# Minibinder mutations against a MerR family regulator

The target was a MerR family transcriptional regulator from Actinomycetes.

Target sequence: MKIGELARRTGTTTRQLRYYEEQGLLEPSRTVSNYRDYDESTIQTVRQIRVLVESGIPTRVVRSMLPYVHGPDAQMPHHDDPEIAGLLVTERDRLDETIERLVRSRSQVECYLDRVAPELTSPEFRAIHPVPGQAYLDLHSGD

Starting binder sequence: SSPSREELERQLQRLARQIAFFAALFNAFAENAEDEDEDESSEESEESEEESKIIFKIIIYLLRQHSEILSEYLSQ

A model of the two together, with the target as the first chain:
């Protein structure tokens, strides 16, 4: 496919694609006609470059990552690398801690609501008002 | 049963968000190492470099998963 079609299919511009080529991120096949030609696998590569660049990774770092993404598995750490597993476990544990704090905070809010606005838990009030929280505020506006 | 096109899109979006999260983490550790604060210990700078190397590997792993799913998505 031509550079214009590649840009349309990847949501990029031809200027962005030429920039990626200048940075060594893309290697188009050249024809005898002296124009750039791209195969279907290039769509995949360009979309991955976009994800990395839009996430703020410098292009020099993106260039060093791409051989490991598309190379043979023997050239990169496997998914069962203990260092990678350790970081993922640490991130999972941080997420669990955050979830626990949010659950406690939600419970504190619920306890307060039961004391100051017990009608919000009333089945009769909820049946009448599709948005009970907003309905309560409207009824009690102006303090 | 095989995943629908919609399910593959959701998986791709989830992976892209995970990649973006670790990319931000990578930049934070790489930025600390490059800043080389004079008042901070060299151990913090070395720790940041080591952590950025590990995060680099995580991003590679996620990109490989993204490639596999994207290949199936494009074949449909």
């Amino acid at each position: 496919m031509k550079i214009g079609e590649l840009a349309r299919r990847t949501g990029t511009t031809t200027r962005q694609l030429r920039y990626y080529e200048e940075q060594g991120l893309l290697e188009p096949s050249r024809t005898v006609s002296n124009y750039r030609d791209y195969d279907e696998s290039t769509i995949q590569t360009v979309r991955q470059i976009r994800v990395l660049v839009e996430s703020g990774i410098p292009t020099r770092v993106v260039r060093s990552m791409l051989p490991y993404v598309h190379g043979p598995d023997a050239q990169m750490p496997h998914h069962d690398d203990p260092e990678i597993a350790g970081l993922l476990v640490t991130e999972r544990d941080r997420l669990d801690e955050t979830i626990e704090r949010l659950v406690r905070s939600r419970s504190q809010v619920e306890c307060y609501l039961d004391r100051v606005a017990p009608e919000l838990t009333s089945p009769e009030f909820r049946a009448i008002h599709p948005v009970p929280g907003q309905a309560y505020l409207d009824l009690h506006s102006g303090d | 049963s095989s995943p629908s096109r919609e399910e593959l899109e959701r998986q791709l979006q989830r992976l892209a968000r995970q990649i973006a999260f670790f990319a931000a983490l990578f930049n934070a550790f790489a930025e600390n190492a490059e800043d080389e604060d004079e008042d901070e210990s060299s151990e913090e700078s070395e720790e940041s470099e080591e952590e950025s190397k590990i995060i680099f590997k995580i991003i590679i792993y996620l990109l490989r998963q993204h490639s596999e799913i994207l290949s199936e998505y494009l074949s449909q």

All structures and outcomes here were computed rather than measured, so experiments might show something different.

## Helix 1 and the middle of helix 2

The first trial, F22M in binder helix 1, was predicted to be damaging. Phe22 had only grazed target Leu88 and Glu91, yet the methionine variant could not be placed reliably on the target. Such light contacts did not explain the loss, and the starting design remained the parent.

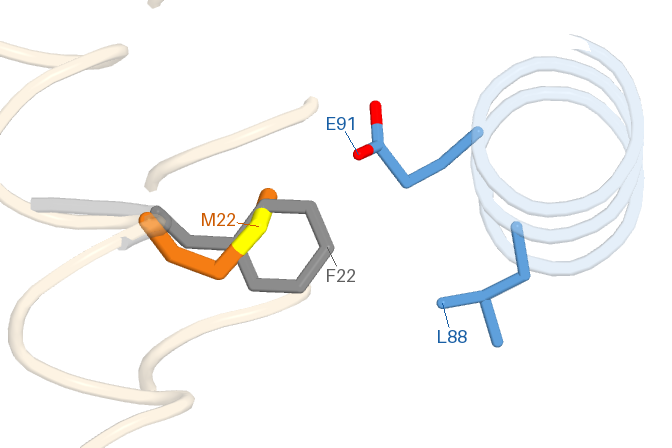
F22M laid onto the parent's pose near target Leu88 and Glu91, with the old side chain gray, the new one orange and target residues blue. Only one of the repeated predictions is pictured each time, with dashes for its possible hydrogen bonds; the description keeps to bonds found in a majority of the models.

The next trial combined F56V, I59W and H66T in helix 2, and predicted affinity was far lower. Binder Phe56 had rested against target Val61, Met65 and Tyr68, binder Ile59 had shared Met65, and binder His66 had brushed target Gln48. No dependable binding mode emerged. Shrinking one side chain while enlarging its neighbor may have spoiled the fit to this hydrophobic patch.

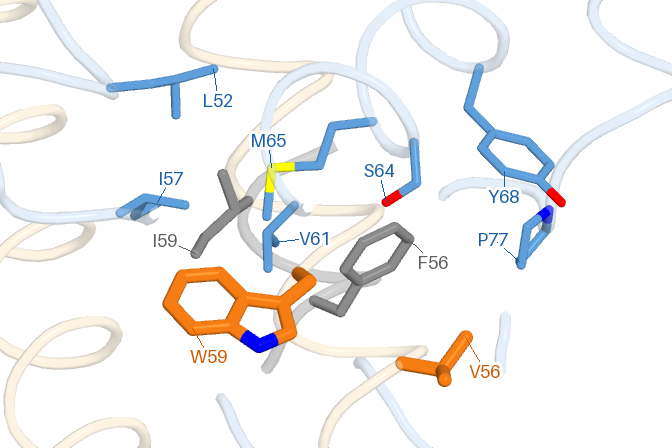
F56V and I59W laid onto the parent's pose, with target residues including Val61, Met65 and Tyr68.

S67T alone had a negative predicted effect. In helix 2, Ser67 had hydrogen-bonded to target Gln48 and made a backbone hydrogen bond with target Gln44. Threonine keeps the hydroxyl and adds only a methyl group, but the variant's placement was uncertain, leaving the cause unclear.

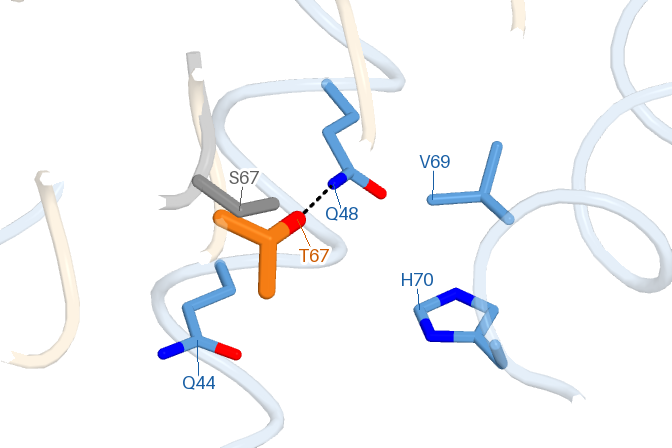
S67T beside target Gln44, Gln48, Val69 and His70.

Together, I55A, L63Y and S71T in helix 2 were predicted to be severely damaging. Binder Leu63 had sat among target Gln48, Leu52 and Val69, with a backbone hydrogen bond to Gln48. Binder Ile55 had no lasting contact, and Ser71 only just reached target Gln44. The variant found no convincing position. A larger, more polar tyrosine may not have fitted the leucine's site, although that mutation was not isolated.

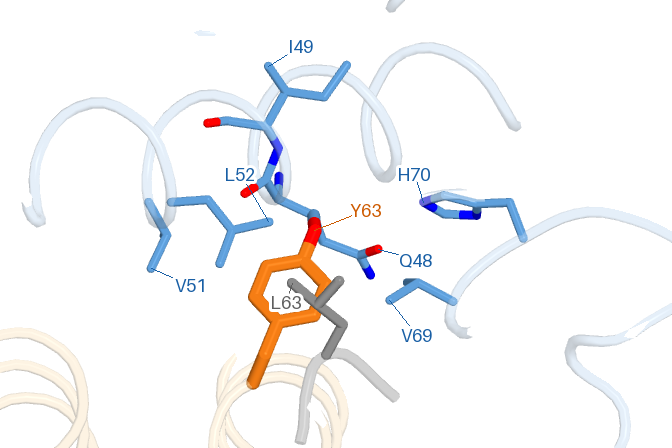
L63Y among target residues including Gln48, Leu52 and Val69.

Predicted affinity also fell steeply with F21L in helix 1 plus K57G and R64E in helix 2. Binder Phe21 had no steady partner, but Lys57 had formed a salt bridge with target Glu83. Binder Arg64 had paired with target Asp73, leaned on Met76 and hydrogen-bonded to the target backbone at Tyr68 and Gly71. The new complex was too uncertain to interpret. Glutamate cannot donate those hydrogen bonds and would probably repel Asp73, while glycine removes a charge and can weaken a helix.

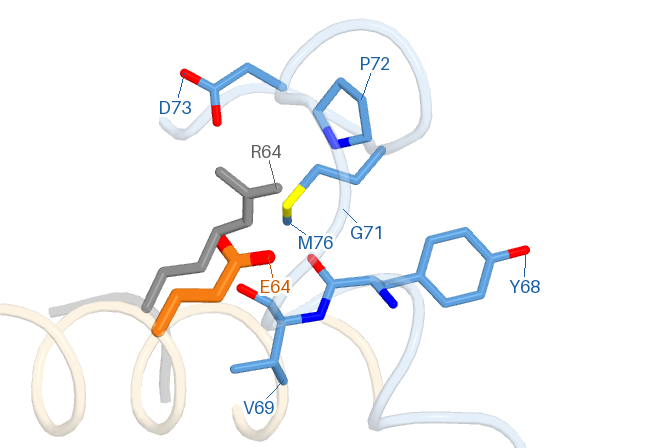
R64E laid onto the parent's pose, with target residues including Tyr68, Gly71, Asp73 and Met76.

## Along the length of helix 2

E51R, E68K and L70W were jointly predicted to be advantageous. Binder Leu70 had lain against target Gln44 and Arg47, and the broader tryptophan also reached Ile43. Binder Glu51 had made no steady contact, whereas Arg51 formed a salt bridge with target Glu91 and lay against target Arg94, despite their like charges. Binder position 68 stayed out of contact.

Elsewhere, binder Arg64 gained a hydrogen bond to the backbone of target Val69, the binder's Ser67 side chain gained one to target Gln44, and binder Ile58 left target Leu87. The wider packing or the new charge pair could have supplied the benefit. All three mutations passed into the new parent.

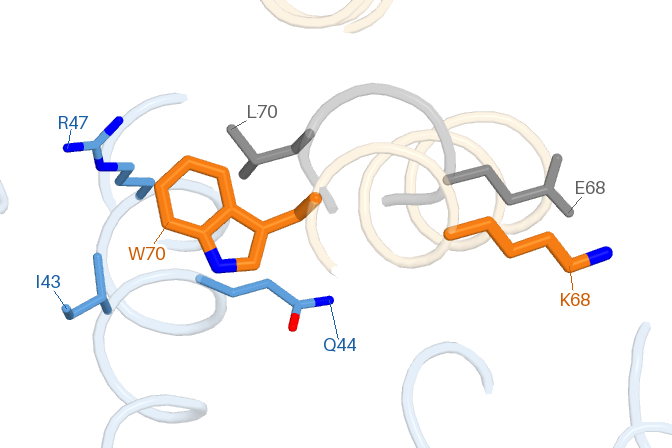
L70W and E68K, shown with target Ile43, Gln44 and Arg47.

On this parent, the predicted effect of E47A, I59F and R64K was strongly negative. Binder Glu47 had no regular contact, Ile59 had touched target Met65, and Arg64 had held target Asp73 and the backbone of Tyr68 and Val69. The variant had no trustworthy pose. Lysine preserves the charge but lacks arginine's flat array of hydrogen-bond donors, which may have mattered. Crowding by the new phenylalanine was equally possible.

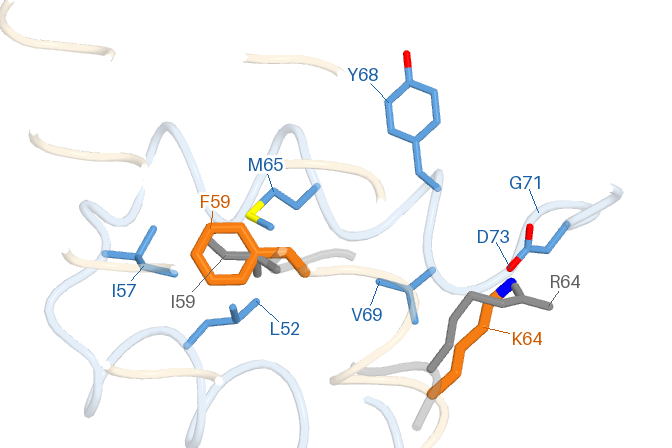
R64K and I59F with target residues including Met65, Tyr68, Val69 and Asp73.

Combining A20N in helix 1 with L63W and S67K in helix 2 gave much lower predicted affinity. Binder Ala20 had skimmed target Val51 and Ser55, binder Leu63 had fitted against target Gln48 and Val69, and binder Ser67 had hydrogen-bonded to target Gln44 and Gln48. Every replacement was larger, so overcrowding was a plausible cause, but there was no reliable structure to check it against.

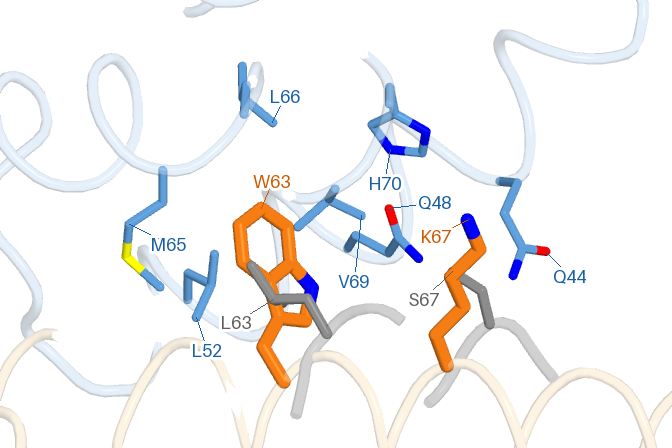
L63W and S67K with target residues including Gln44, Gln48, Leu52 and Val69.

## The far end of helix 2 and its neighbors

H66L was predicted to be tolerated, with no clear change. Binder His66 had made only glancing contact with target Gln48, while leucine settled against the nonpolar target Val51. In helix 1, Phe22, Ala23 and Leu25 picked up target Leu88, Ser55 and Glu91, respectively. However, hydrogen bonds from binder Leu63 to target Gln48 and from binder Ser67 to target Gln44 disappeared. Gains and losses may have cancelled, and the mutation was not kept.

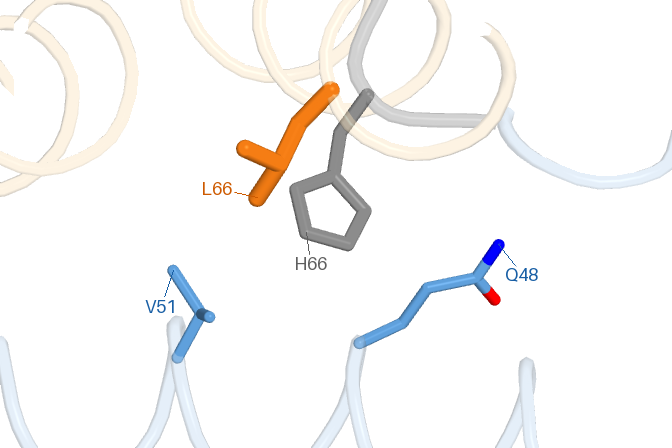
H66L beside target Gln48 and Val51.

When H66L came with I54Q and R64Y, the result was predicted to be highly damaging. Binder Ile54 had made hydrophobic contact with target Leu87, and binder Arg64 had tied into target Asp73 and the nearby backbone. The variant could not be positioned with confidence. Since H66L alone had been neutral, the likelier causes were a polar glutamine facing leucine, the loss of arginine's charge and hydrogen bonds, or both.

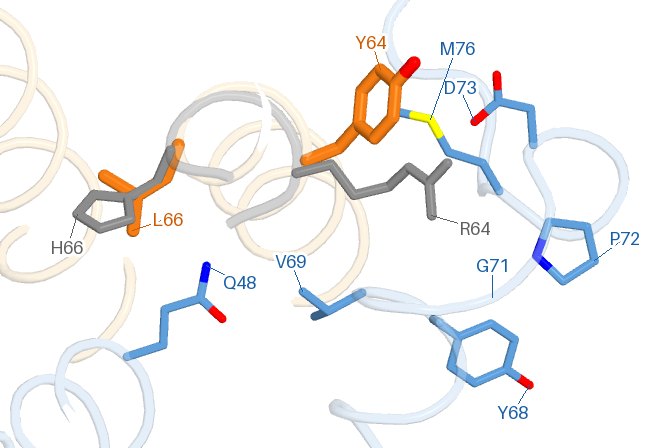
R64Y and H66L laid onto the parent's pose, with target residues including Gln48, Tyr68 and Asp73.

L74D, near the binder's C-terminus, raised predicted affinity. Leu74 had touched target Ile43 in the starting design but had no stable partner in this parent. Aspartate formed a salt bridge with target Arg47, so the gain probably came from exchanging an idle hydrophobic side chain for a complementary charge.

Other contacts shifted as well. Binder Ala23 and Ile59 met target Ser55 and Ile57, respectively, and binder Ser71 hydrogen-bonded to target Gln44. That glutamine lost contact with the side chains of binder Ser67 and Trp70, and binder Leu63 lost its backbone hydrogen bond with target Gln48. The variant became the parent.

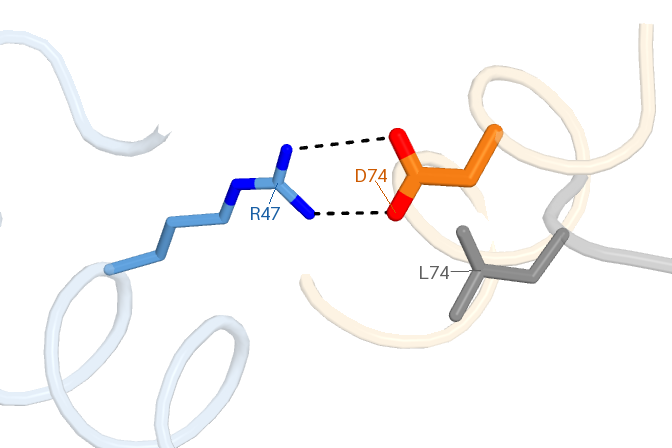
L74D with target Arg47.

L25I, S67T and S71D left predicted affinity about the same. Neither side chain at binder position 25, in helix 1, engaged the target steadily. Binder Thr67 preserved serine's hydrogen bonds with target Gln44 and Gln48 and added packing against Gln44. Binder Asp71 bonded to that glutamine as Ser71 had, while binder Lys57 slipped off target Ile84. Threonine's earlier penalty thus appeared to depend on the surrounding sequence. The parent was unchanged.

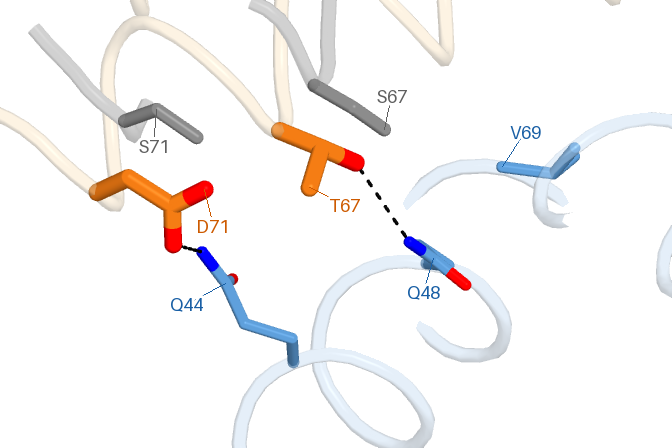
S67T and S71D near target Gln44, Gln48 and Val69.

The predicted effect of S52A, S67T and W70E was negative. Binder position 52 had no steady contact before or after, and Thr67 still hydrogen-bonded to target Gln48 but lacked the backbone bond with Gln44. Binder Glu70 lay against target Arg47, as tryptophan had, without forming a salt bridge. Binder Ser71 and Lys57 lost target Gln44 and Ile84, although binder Leu63 and Arg64 gained target Val51 and Gly71. Losing the broad indole surface may have contributed, but W70E was never tested alone.

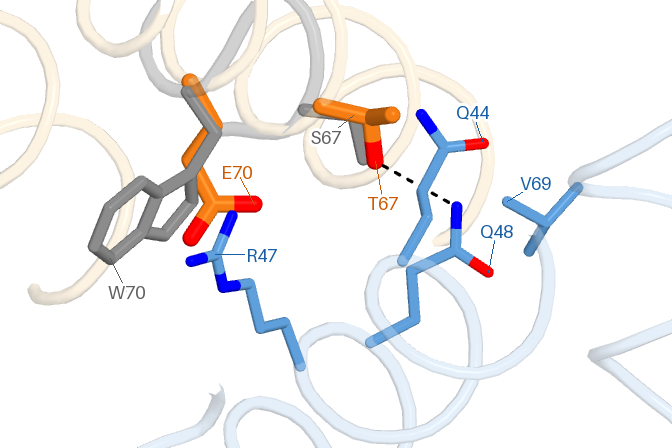
S67T and W70E with target Gln44, Arg47, Gln48 and Val69.

## The hydrophobic faces of both helices

F26L in helix 1 was predicted to be tolerated. Binder Phe26 had packed against target Val61, whereas the smaller leucine only skirted Val61 and Met65. Binder Ala20 gained contact with target Ser55, and binder Arg51 lost its salt bridge to target Glu91. The aromatic ring seemed dispensable, but its removal offered no gain and was not carried forward.

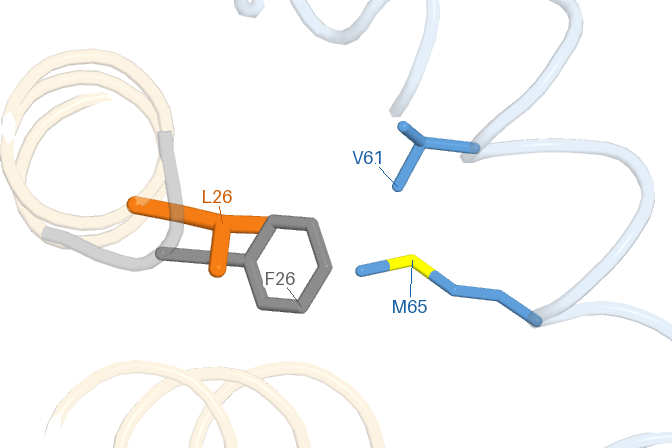
F26L beside target Val61 and Met65.

With I58F, I60V and S67T in helix 2, predicted affinity was higher. Binder Ile58 had touched target Leu88, while phenylalanine lay against target His79 and Ile84. Binder Val60 retained isoleucine's contacts with target Met65, Tyr68 and Val69 and exchanged Pro77 for Met76. Binder Thr67 kept serine's hydrogen bonds and added packing against target Gln44.

Binder Arg51 and Phe56 also reached target Leu87 and Ser64, and binder Arg64 bonded to the backbone of target Gly71. The salt bridges from binder Arg51 and Lys57 to target Glu91 and Glu83 were lost, suggesting that a better overall fit outweighed them. No single mutation could be credited, and all three entered the parent.

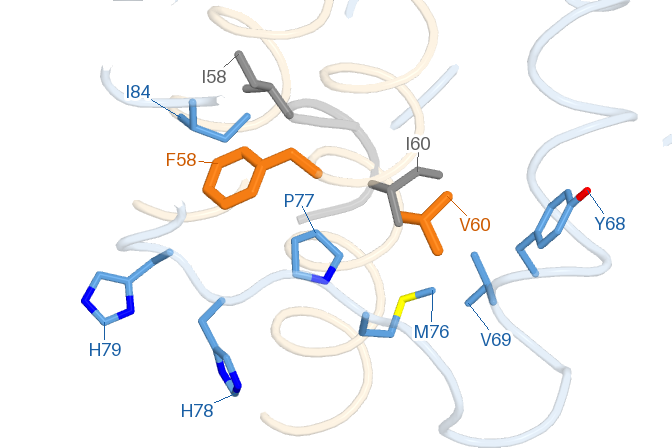
I60V and I58F with target residues including Tyr68, Met76, His79 and Ile84.

H66L, tried on this parent, was again neutral in its predicted effect. Binder His66 already rested on target Val51, so leucine largely repeated an existing contact. Binder Leu25 gained target Leu87 and binder Trp70 gained target Gln48 and Val51, while binder Thr67 lost its backbone hydrogen bond with target Gln44. Histidine was retained.

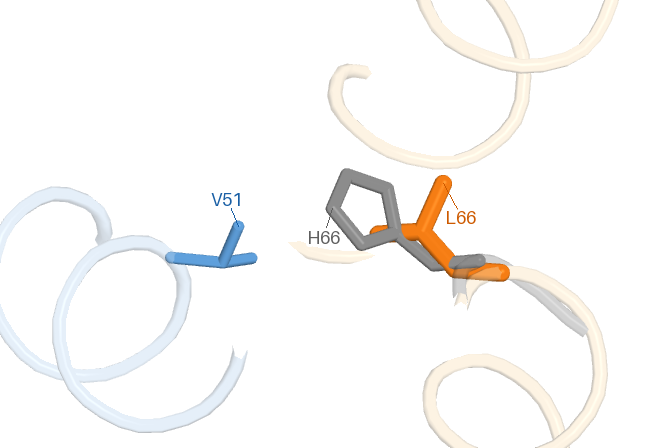
H66L with target Val51.

F29M and E34V in helix 1, together with F58D in helix 2, were predicted to be damaging. Binder Phe29 and Glu34 had made faint contact with target Leu87 and Arg60, respectively, and their replacements made none that lasted. Binder Asp58 gave up the ring's packing against target His79 and Ile84, and nearby binder Tyr61 came away from target Pro77 and His78. A short, charged side chain in this packed region was the most likely cause, though it was not isolated.

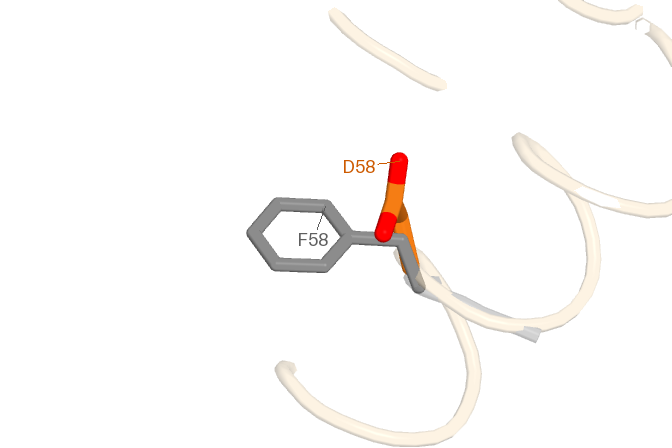
F58D with the parent binder laid onto the new pose, and no target residue near enough to be drawn.

## The whole interface

The best design was the parent formed by I58F, I60V and S67T, which also carried E51R, E68K, L70W and L74D. Its predicted affinity was far higher than that of the starting design, and its interface was modelled with confidence.

Final binder sequence: SSPSREELERQLQRLARQIAFFAALFNAFAENAEDEDEDESSEESEESEERSKIIFKFIVYLLRQHTKIWSEYDSQ

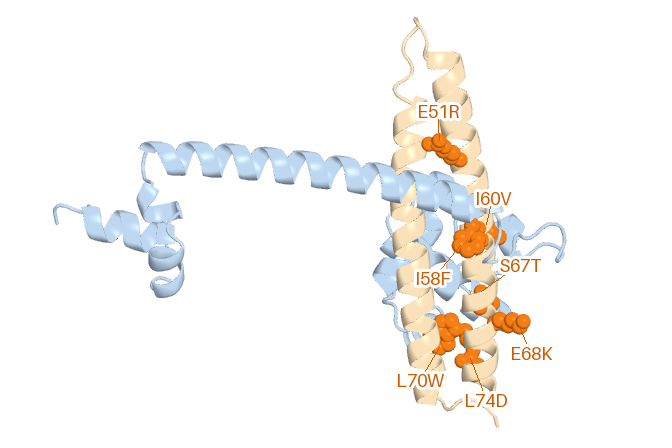
The final complex, with the target pale blue, the binder pale orange and side chains that differ from the start as orange spheres.

The predictions favored a hydrophobic face on binder helix 2. Binder Phe56, Ile59, Val60 and Leu63 covered the target surface around Leu52, Met65, Tyr68 and Val69. Binder Ile54, Phe58 and Tyr61 extended that face toward target His79, Ile84 and Leu87. Helix 1 added nonpolar contacts from Ile19, Phe22, Ala23 and Phe26, where leucine also served, and a hydrogen bond from Asn27 to the backbone of target Gly56.

Among the binder's polar positions, the predictions favored arginine at 64 for target Asp73 and the neighboring backbone, and a small hydroxyl side chain at 67 for target Gln44 and Gln48, with threonine acceptable only in some backgrounds. Target Arg47 was best matched by binder Trp70 lying against it and binder Asp74 pairing with its charge, the only gain traced to a single mutation.

The predictions went against methionine at binder position 22. They also disfavored variants that replaced binder Arg64, put aromatic bulk at 59 or 63, shrank Phe56, made 54 polar, or placed an acid at 58 or 70. Those mutations all came in combinations, so their individual costs remained inferences.